The target is the CUB domain of human Seizure 6-like protein.

Target sequence: CGGELSAVAGVVLSPNWPEPYVEGEDCIWKIHVGEEKRIFLDIQFLNLSNSDILTIYDGDEVMPHILGQYLGNSGPQKLYSSTPDLTIQFHSDPAGLIFGKGQGFIMNYIEV

Starting binder sequence: SSEEDDEREARQLERRIRAVRRMIRKYKRMGGSPRARQAVRMFQAALRALLLVRRINRAARAAQ

The predicted pose of the binder on its target:
Amino acid sequence: CGGELSAVAGVVLSPNWPEPYVEGEDCIWKIHVGEEKRIFLDIQFLNLSNSDILTIYDGDEVMPHILGQYLGNSGPQKLYSSTPDLTIQFHSDPAGLIFGKGQGFIMNYIEV
Amino acid sequence: SSEEDDEREARQLERRIRAVRRMIRKYKRMGGSPRARQAVRMFQAALRALLLVRRINRAARAAQ
Repeated sequence: CGGELSAVAGVVLSPNWPEPYVEGEDCIWKIHVGEEKRIFLDIQFLNLSNSDILTIYDGDEVMPHILGQYLGNSGPQKLYSSTPDLTIQFHSDPAGLIFGKGQGFIMNYIEV
Repeated sequence: SSEEDDEREARQLERRIRAVRRMIRKYKRMGGSPRARQAVRMFQAALRALLLVRRINRAARAAQ
């Protein structure tokens, strides 16, 4: 799971989509667009277990600028980067409860 | 080559669109249970995202 994305638009899906993700995932996606461009991220579906976390960083590193951090069922979100890079991190609790697995997420990005 | 990569990505995107449409039809036929309706909403969101990405990538290729 995870990877590098540099197309002008793309889709990011939770691991195992359309099936629920499993415990113990640690996925990193990095999005790179043109230097004079920015990234619009549209999180269209977001259903996570309360112990699982999706974090969106502004830039090409996991730190220091967080645009959003979501646990549980947070619903749709729209975010804009201030740099030409965006980092998405998904972590599912390795001790997570089987009945508490979330349905996952779908998001798309567009170079703007 | 970059043309081969573009074609591969386009084929993958089309396969995902077809699969999502099949899943929407499947869950609509299961009736109106809360779980079936939630599945339909999830797959409709996926379809919107996939179609938008396809449109944008096609427009970008046409501008080259």

All structures and binding outcomes here are computed predictions, not experimental measurements.

## Mutant 1: Q38M, A49Y

On the binder's second helix, Q38 grazes target N47 and Q103, and A49 rests against target N108. If you make Q38M and A49Y, predicted binding goes down sharply, so the starting design stays.

M38 finds no steady partner, while Y49 hydrogen-bonds to target D42 and contacts Q44 and N108. These added contacts don't explain the loss, and neither mutation can be blamed alone.

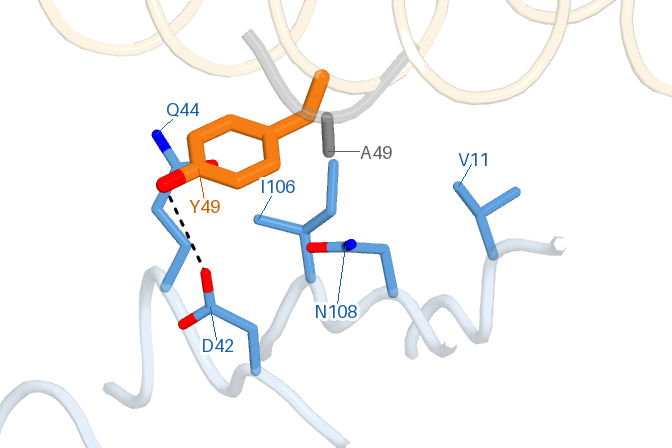
A49Y near target D42, Q44 and N108, with the old side chain gray, the new one orange and target residues blue. Dashes in these pictures mark polar contacts in a single prediction; the text follows the consensus of the predictions, so the two can differ.

## Mutant 2: R16T, I56S, N57V

Binder R16, on helix 1, touches target L13. On helix 2, I56 lies against target A9 and I110, and N57 hydrogen-bonds to the A9 backbone. Binding is modelled for this triple mutant, and the result is rough parity with the start, which is retained.

T16 touches target L13 and W17, V57 touches A9, and S56 only skims I110. The binder shifts, losing contacts at M42 and F43 while its N-terminal end reaches target S6 and A7, perhaps in compensation.

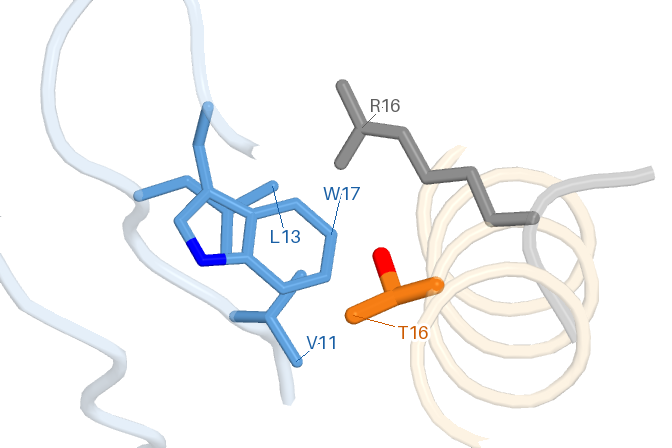
R16T beside target V11, L13 and W17.

## Mutant 3: D6H, A45I

Binder D6, on helix 1, has no steady contact, and A45, on helix 2, just reaches target Q44, F45 and I106. So, this mutant versus the start: the mutant is predicted to bind tighter, and both mutations carry forward.

H6 still has no partner, but I45 sits firmly against those same target residues. Filling that largely hydrophobic gap is the likely benefit, though the mutations aren't tested separately.

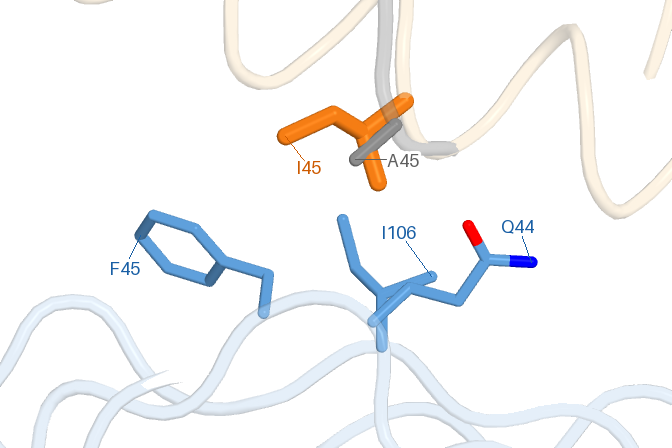
A45I beside target Q44, F45 and I106.

## Mutant 4: R16W, A46I, N57I

Binder R16 touches target L13, A46 in mid-helix 2 sits against target W17 and I106, and N57 bonds to the target's A9 backbone. For the binder carrying these mutations, predicted association is strongly disfavored relative to the best design so far.

W16 covers target V11, L13 and W17, I46 keeps alanine's partners, and I57 touches A9 without the hydrogen bond. Binder F43 loses target W17 and P18, which may reflect crowding around W17.

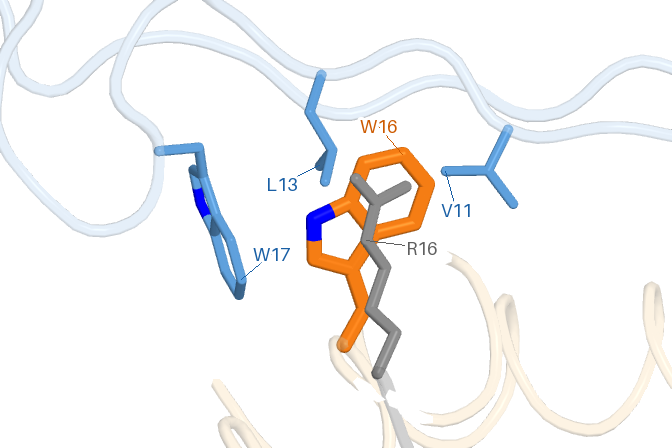
R16W with target V11, L13 and W17.

## Mutant 5: A46Y, I56L

Binder A46 faces target W17 and I106, and I56 faces target A9 and I110. If you make A46Y and I56L, computed binding falls steeply.

L56 keeps the same partners. Y46 extends to target V11 and L13, while binder R16 loses L13, and binder V20 and F43 lose W17. The ring seems to displace its own neighbors from the target.

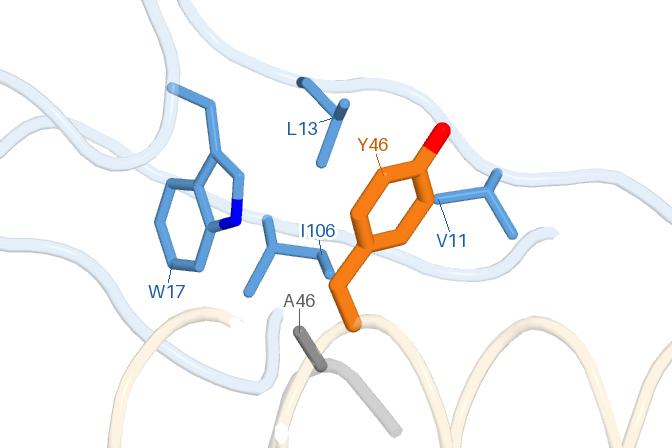
A46Y among target V11, L13, W17 and I106.

## Mutant 6: N57M

Binder N57 hydrogen-bonds to the backbone of target A9. Binding is computed for N57M, and the result is about level with the best design so far, so asparagine stays.

M57 merely brushes target V8 and A9. The hydrogen bond appears dispensable, perhaps because water can replace it.

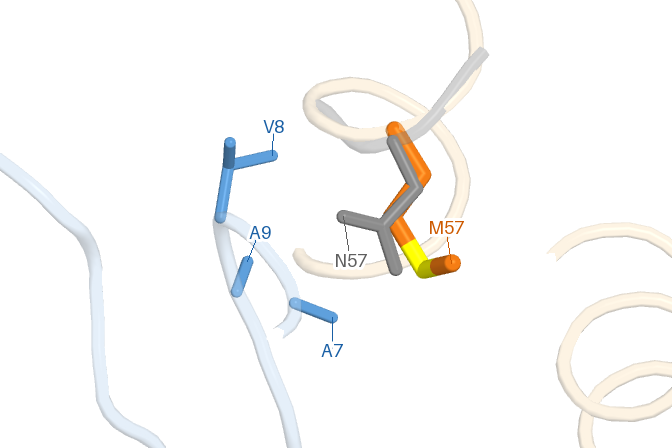
N57M beside target A7, V8 and A9.

## Mutant 7: H6E, I45R

Binder H6 has no steady partner, while I45 contacts target Q44, F45 and I106. So, this mutant versus the best design so far: they are predicted to bind about the same, and neither mutation is kept.

E6 remains unengaged. R45 hydrogen-bonds to the side chain and backbone of target Q44, suggesting that polar bonds can stand in for hydrophobic contact here.

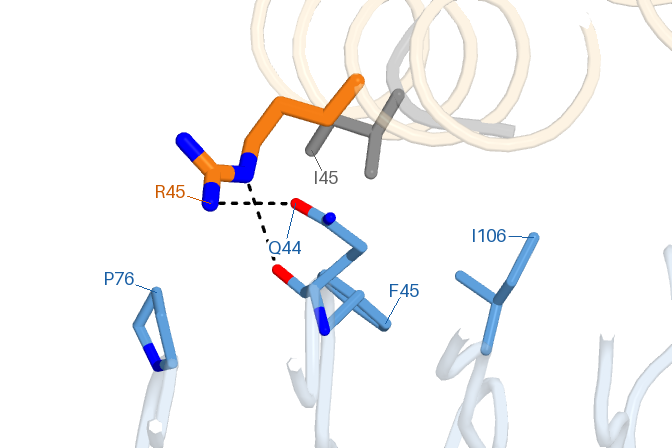
I45R near target Q44, F45, P76 and I106.

## Mutant 8: I56L

Binder I56 lies against target A9 and I110. For the binder carrying I56L, predicted association is slightly favored over the best design so far, and leucine carries forward.

L56 touches the same residues, and binder I45 loses target F45, so the contacts don't explain the small gain. The result does point to A46Y as the trouble in mutant 5.

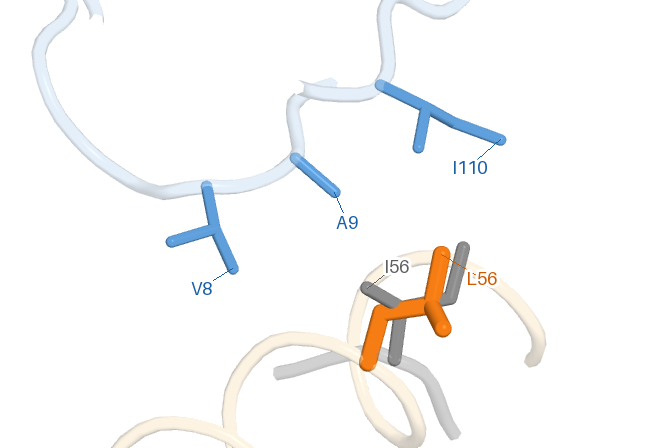
I56L beside target V8, A9 and I110.

## Mutant 9: R16E, L56A, N57R

Binder R16 touches target L13, L56 touches target A9 and I110, and N57 both bonds to and leans on A9. If you make all three mutations, predicted binding stays about put, and none is kept.

E16 disengages and A56 retains only target I110. R57 preserves the backbone bond and adds target V8, while binder R48 bonds to target Q44. Gains and losses may cancel.

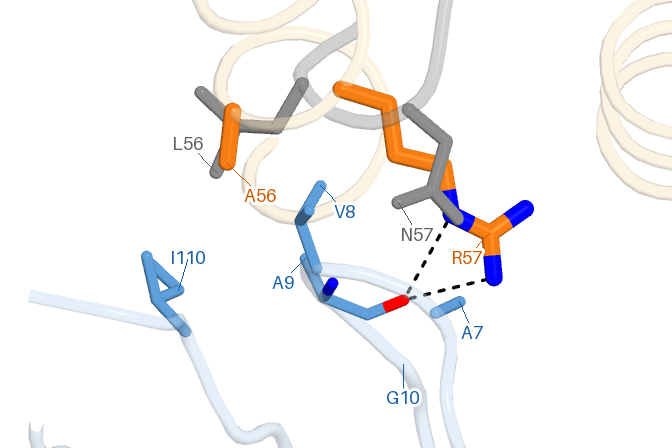
N57R and L56A near target V8, A9 and I110.

## Mutant 10: L50I, N57I

On helix 2, binder L50 contacts target V11, and N57 holds target A9. Binding is modelled for this pair, and the result is near parity, leaving the best design so far unchanged.

I50 still meets V11, as suits a similar aliphatic side chain. I57 only grazes target V8 and A9, again suggesting that the hydrogen bond is optional.

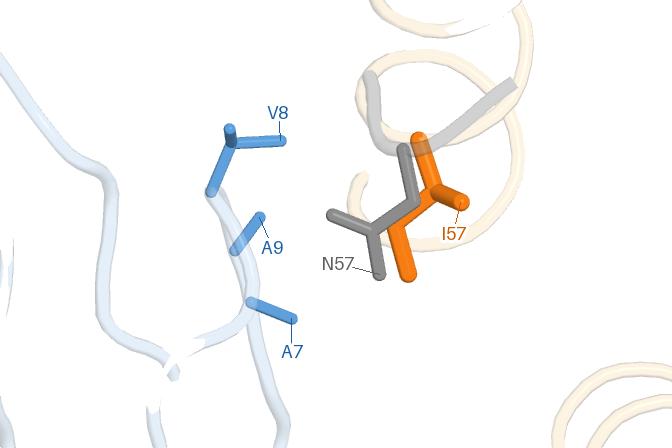
N57I with target A7, V8 and A9.

## Mutant 11: A46F, L56F

Binder A46 sits against target W17 and I106, and L56 against target A9 and I110. So, this mutant versus the best design so far: the mutant is predicted to bind far more weakly.

F46 adds target V11 and L13, and F56 adds target V8, but binder F43, I45 and A49 lose target W17, Q44 and N108, respectively. A ring at 46 probably props the helix away, although F56 may contribute.

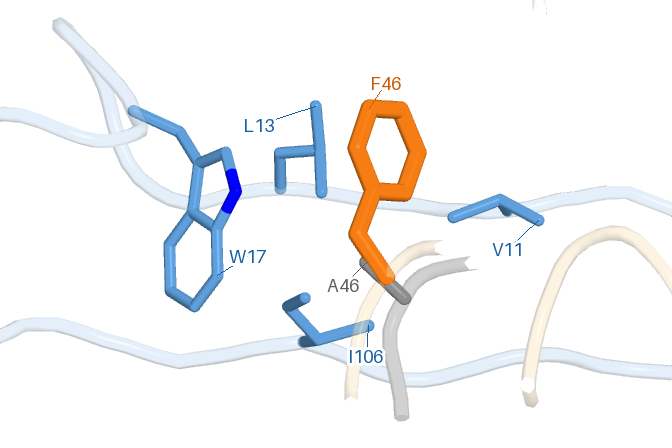
A46F among target V11, L13, W17 and I106.

## Mutant 12: D5Q, V20A, A39K

Binder D5 on helix 1 and A39 on helix 2 lack steady contacts, and V20 on helix 1 touches target W17. For the binder carrying these mutations, predicted association is favored over the best design so far, and all three carry forward.

Q5 hydrogen-bonds to the backbone of target E4, K39 bonds to target Q103, and A20 still touches W17. Binder H6 now engages target S6 and A7, while A46 loses W17. The smaller residue at 20 may let helix 1 settle closer, but the mutations' effects can't be separated.

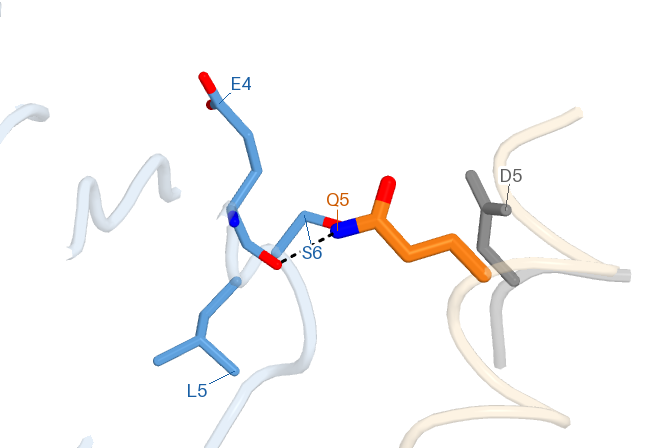
D5Q beside target E4, L5 and S6.

## Mutant 13: H6E, M42L

Binder H6 bonds to target S6 and touches A7, and M42 on helix 2 rests on target F45. If you make H6E and M42L, expected binding hardly moves, and neither is kept.

E6 loses histidine's contacts, while L42 reaches target I106 as well as F45. Either the changes offset each other or the S6 bonds contribute little.

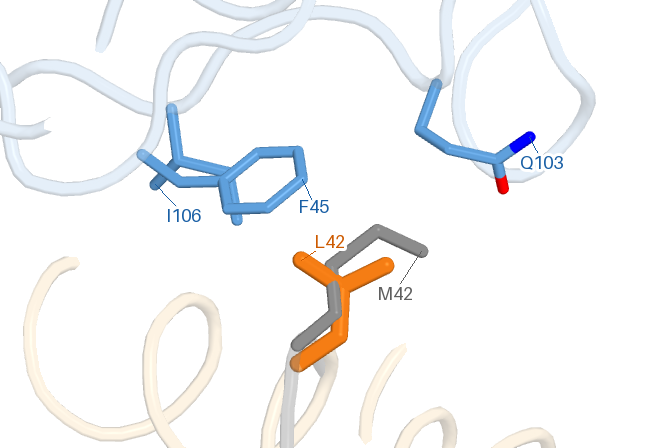
M42L near target F45, Q103 and I106.

## Mutant 14: R16Y

Binder R16 now bonds to the backbone of target V11 and lies across L13 and W17. Binding is computed for R16Y, and the result roughly matches the best design so far, so arginine stays.

Y16 contacts the same residues without the hydrogen bond. Its ring plausibly covers this hydrophobic patch well enough to compensate.

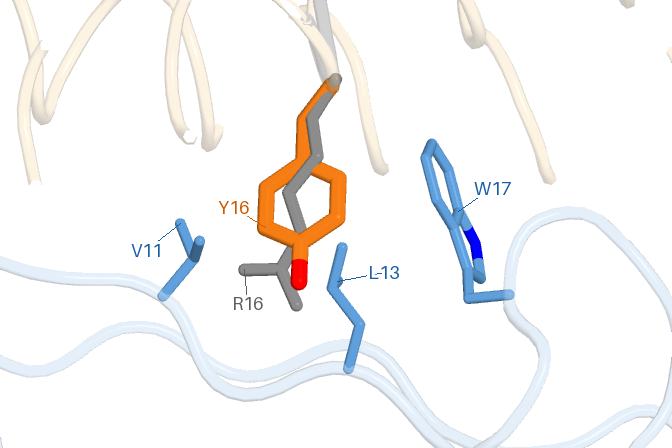
R16Y beside target V11, L13 and W17.

## Mutant 15: H6W, A20K, F43Y

Binder H6 engages target S6 and A7, A20 touches target W17, and F43 on helix 2 meets target W17 and P18. So, this mutant versus the best design so far: its predicted binding is much weaker.

W6 has no steady contact, K20 only brushes target L13, and Y43 keeps just P18. Binder Q5 also loses its bond to target E4. A long, charged lysine may suit the W17 surface poorly, though any of these mutations could be responsible.

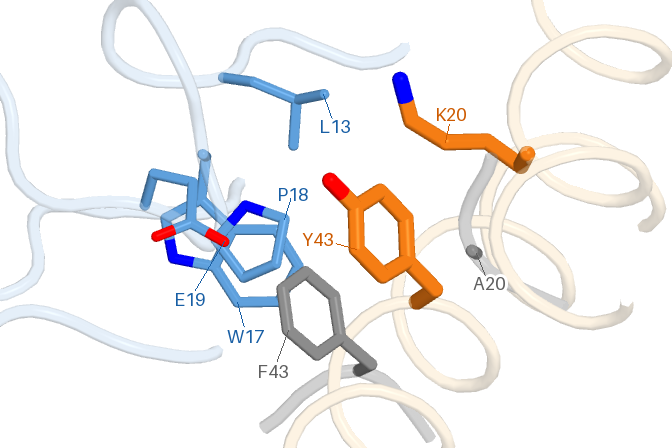
F43Y and A20K near target L13, W17, P18 and E19.

## Mutant 16: A46L

Binder A46 now touches only target I106. For the binder carrying A46L, modelled association is heavily disfavored relative to the best design so far.

L46 meets target L13 and W17 instead. Binder R35 and K39 gain salt bridges to target E19, but Q5 and H6 lose their bonds to target E4 and S6. This single mutation is the clearest sign that bulk at 46 changes how the whole binder sits.

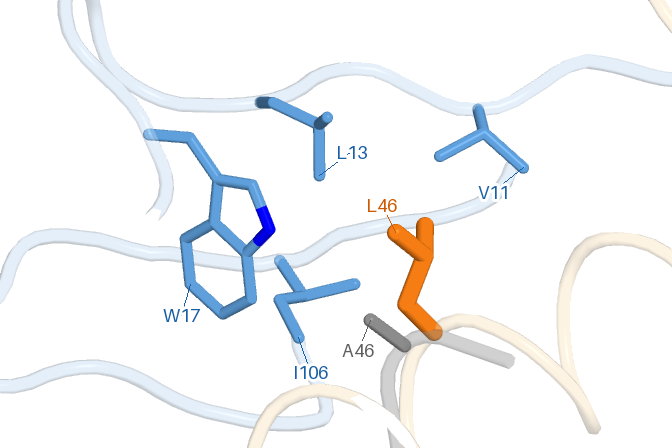
A46L among target V11, L13, W17 and I106.

## Mutant 17: N57Y, A60L

Near the end of helix 2, binder N57 holds target A9, and A60 touches target V8. If you make N57Y and A60L, predicted binding drops greatly.

The binder can't be placed reliably, so there are no contacts to interpret. Position 57 tolerates several other residues, which casts suspicion on A60L without clearing the tyrosine.

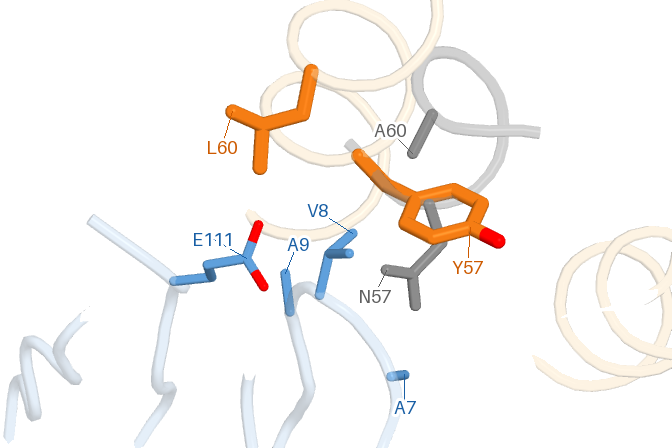
N57Y and A60L with target A7, V8, A9 and E111.

## Mutant 18: Q5S

Binder Q5 bonds to the backbone of target E4. Binding is modelled for Q5S, and the result is approximate parity with the best design so far, so glutamine stays.

S5 only skims target S6, while binder S1 gains a hydrogen bond to that residue. The E4 bond therefore seems unnecessary for the gain in mutant 12.

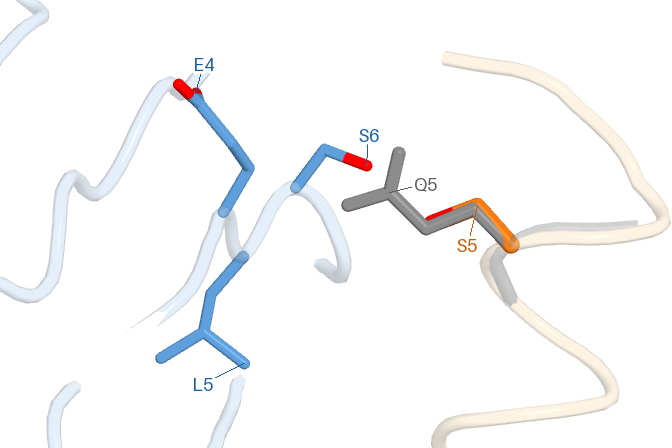
Q5S beside target E4, L5 and S6.

## The best design

Mutant 12 is the best overall. It carries D5Q, D6H, V20A, A39K, A45I and I56L, has a confidently modelled interface, and is predicted to bind far better than the start.

Final sequence: SSEEQHEREARQLERRIRAARRMIRKYKRMGGSPRARQKVRMFQIALRALLLVRRLNRAARAAQ

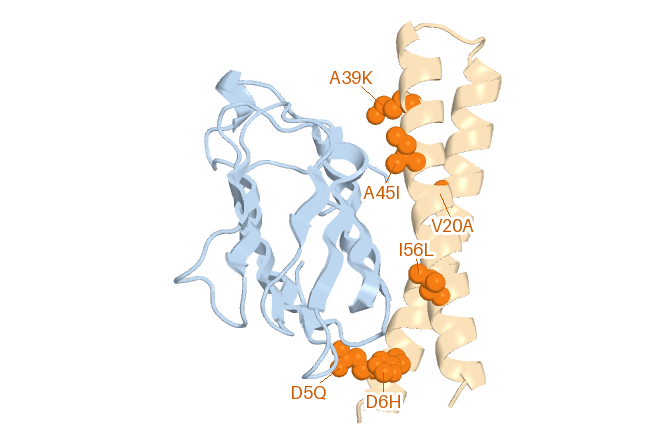
The final complex, with the target pale blue, the binder pale orange and side chains that differ from the start as orange spheres.

## What this target wants

The predictions favor a hydrophobic stripe along binder helix 2. M42 meets target F45, F43 meets W17 and P18, and I45 meets Q44 and I106. Further along, aliphatic L50, V53 and L56 cover target A9 to V11 and I110, with leucine slightly preferred to isoleucine at 56. On helix 1, R16, A19, A20 and M23 cover the target's L13, W17 and P18 patch.

Polar residues suit the rim, where binder Q5, H6 and E9 reach target E4 to A7 and K39 reaches target Q103, although several individual hydrogen bonds look replaceable. Binder positions 16 and 57 accept varied chemistry, and 45 also takes arginine.

Above all, the predictions favor alanine at binder position 46, since every mutant with a larger residue there fares far worse. They also caution against Q38M with A49Y, H6W with A20K and F43Y, and N57Y with A60L. Avoid bulk that gains local contacts at the cost of seating both helices on the target.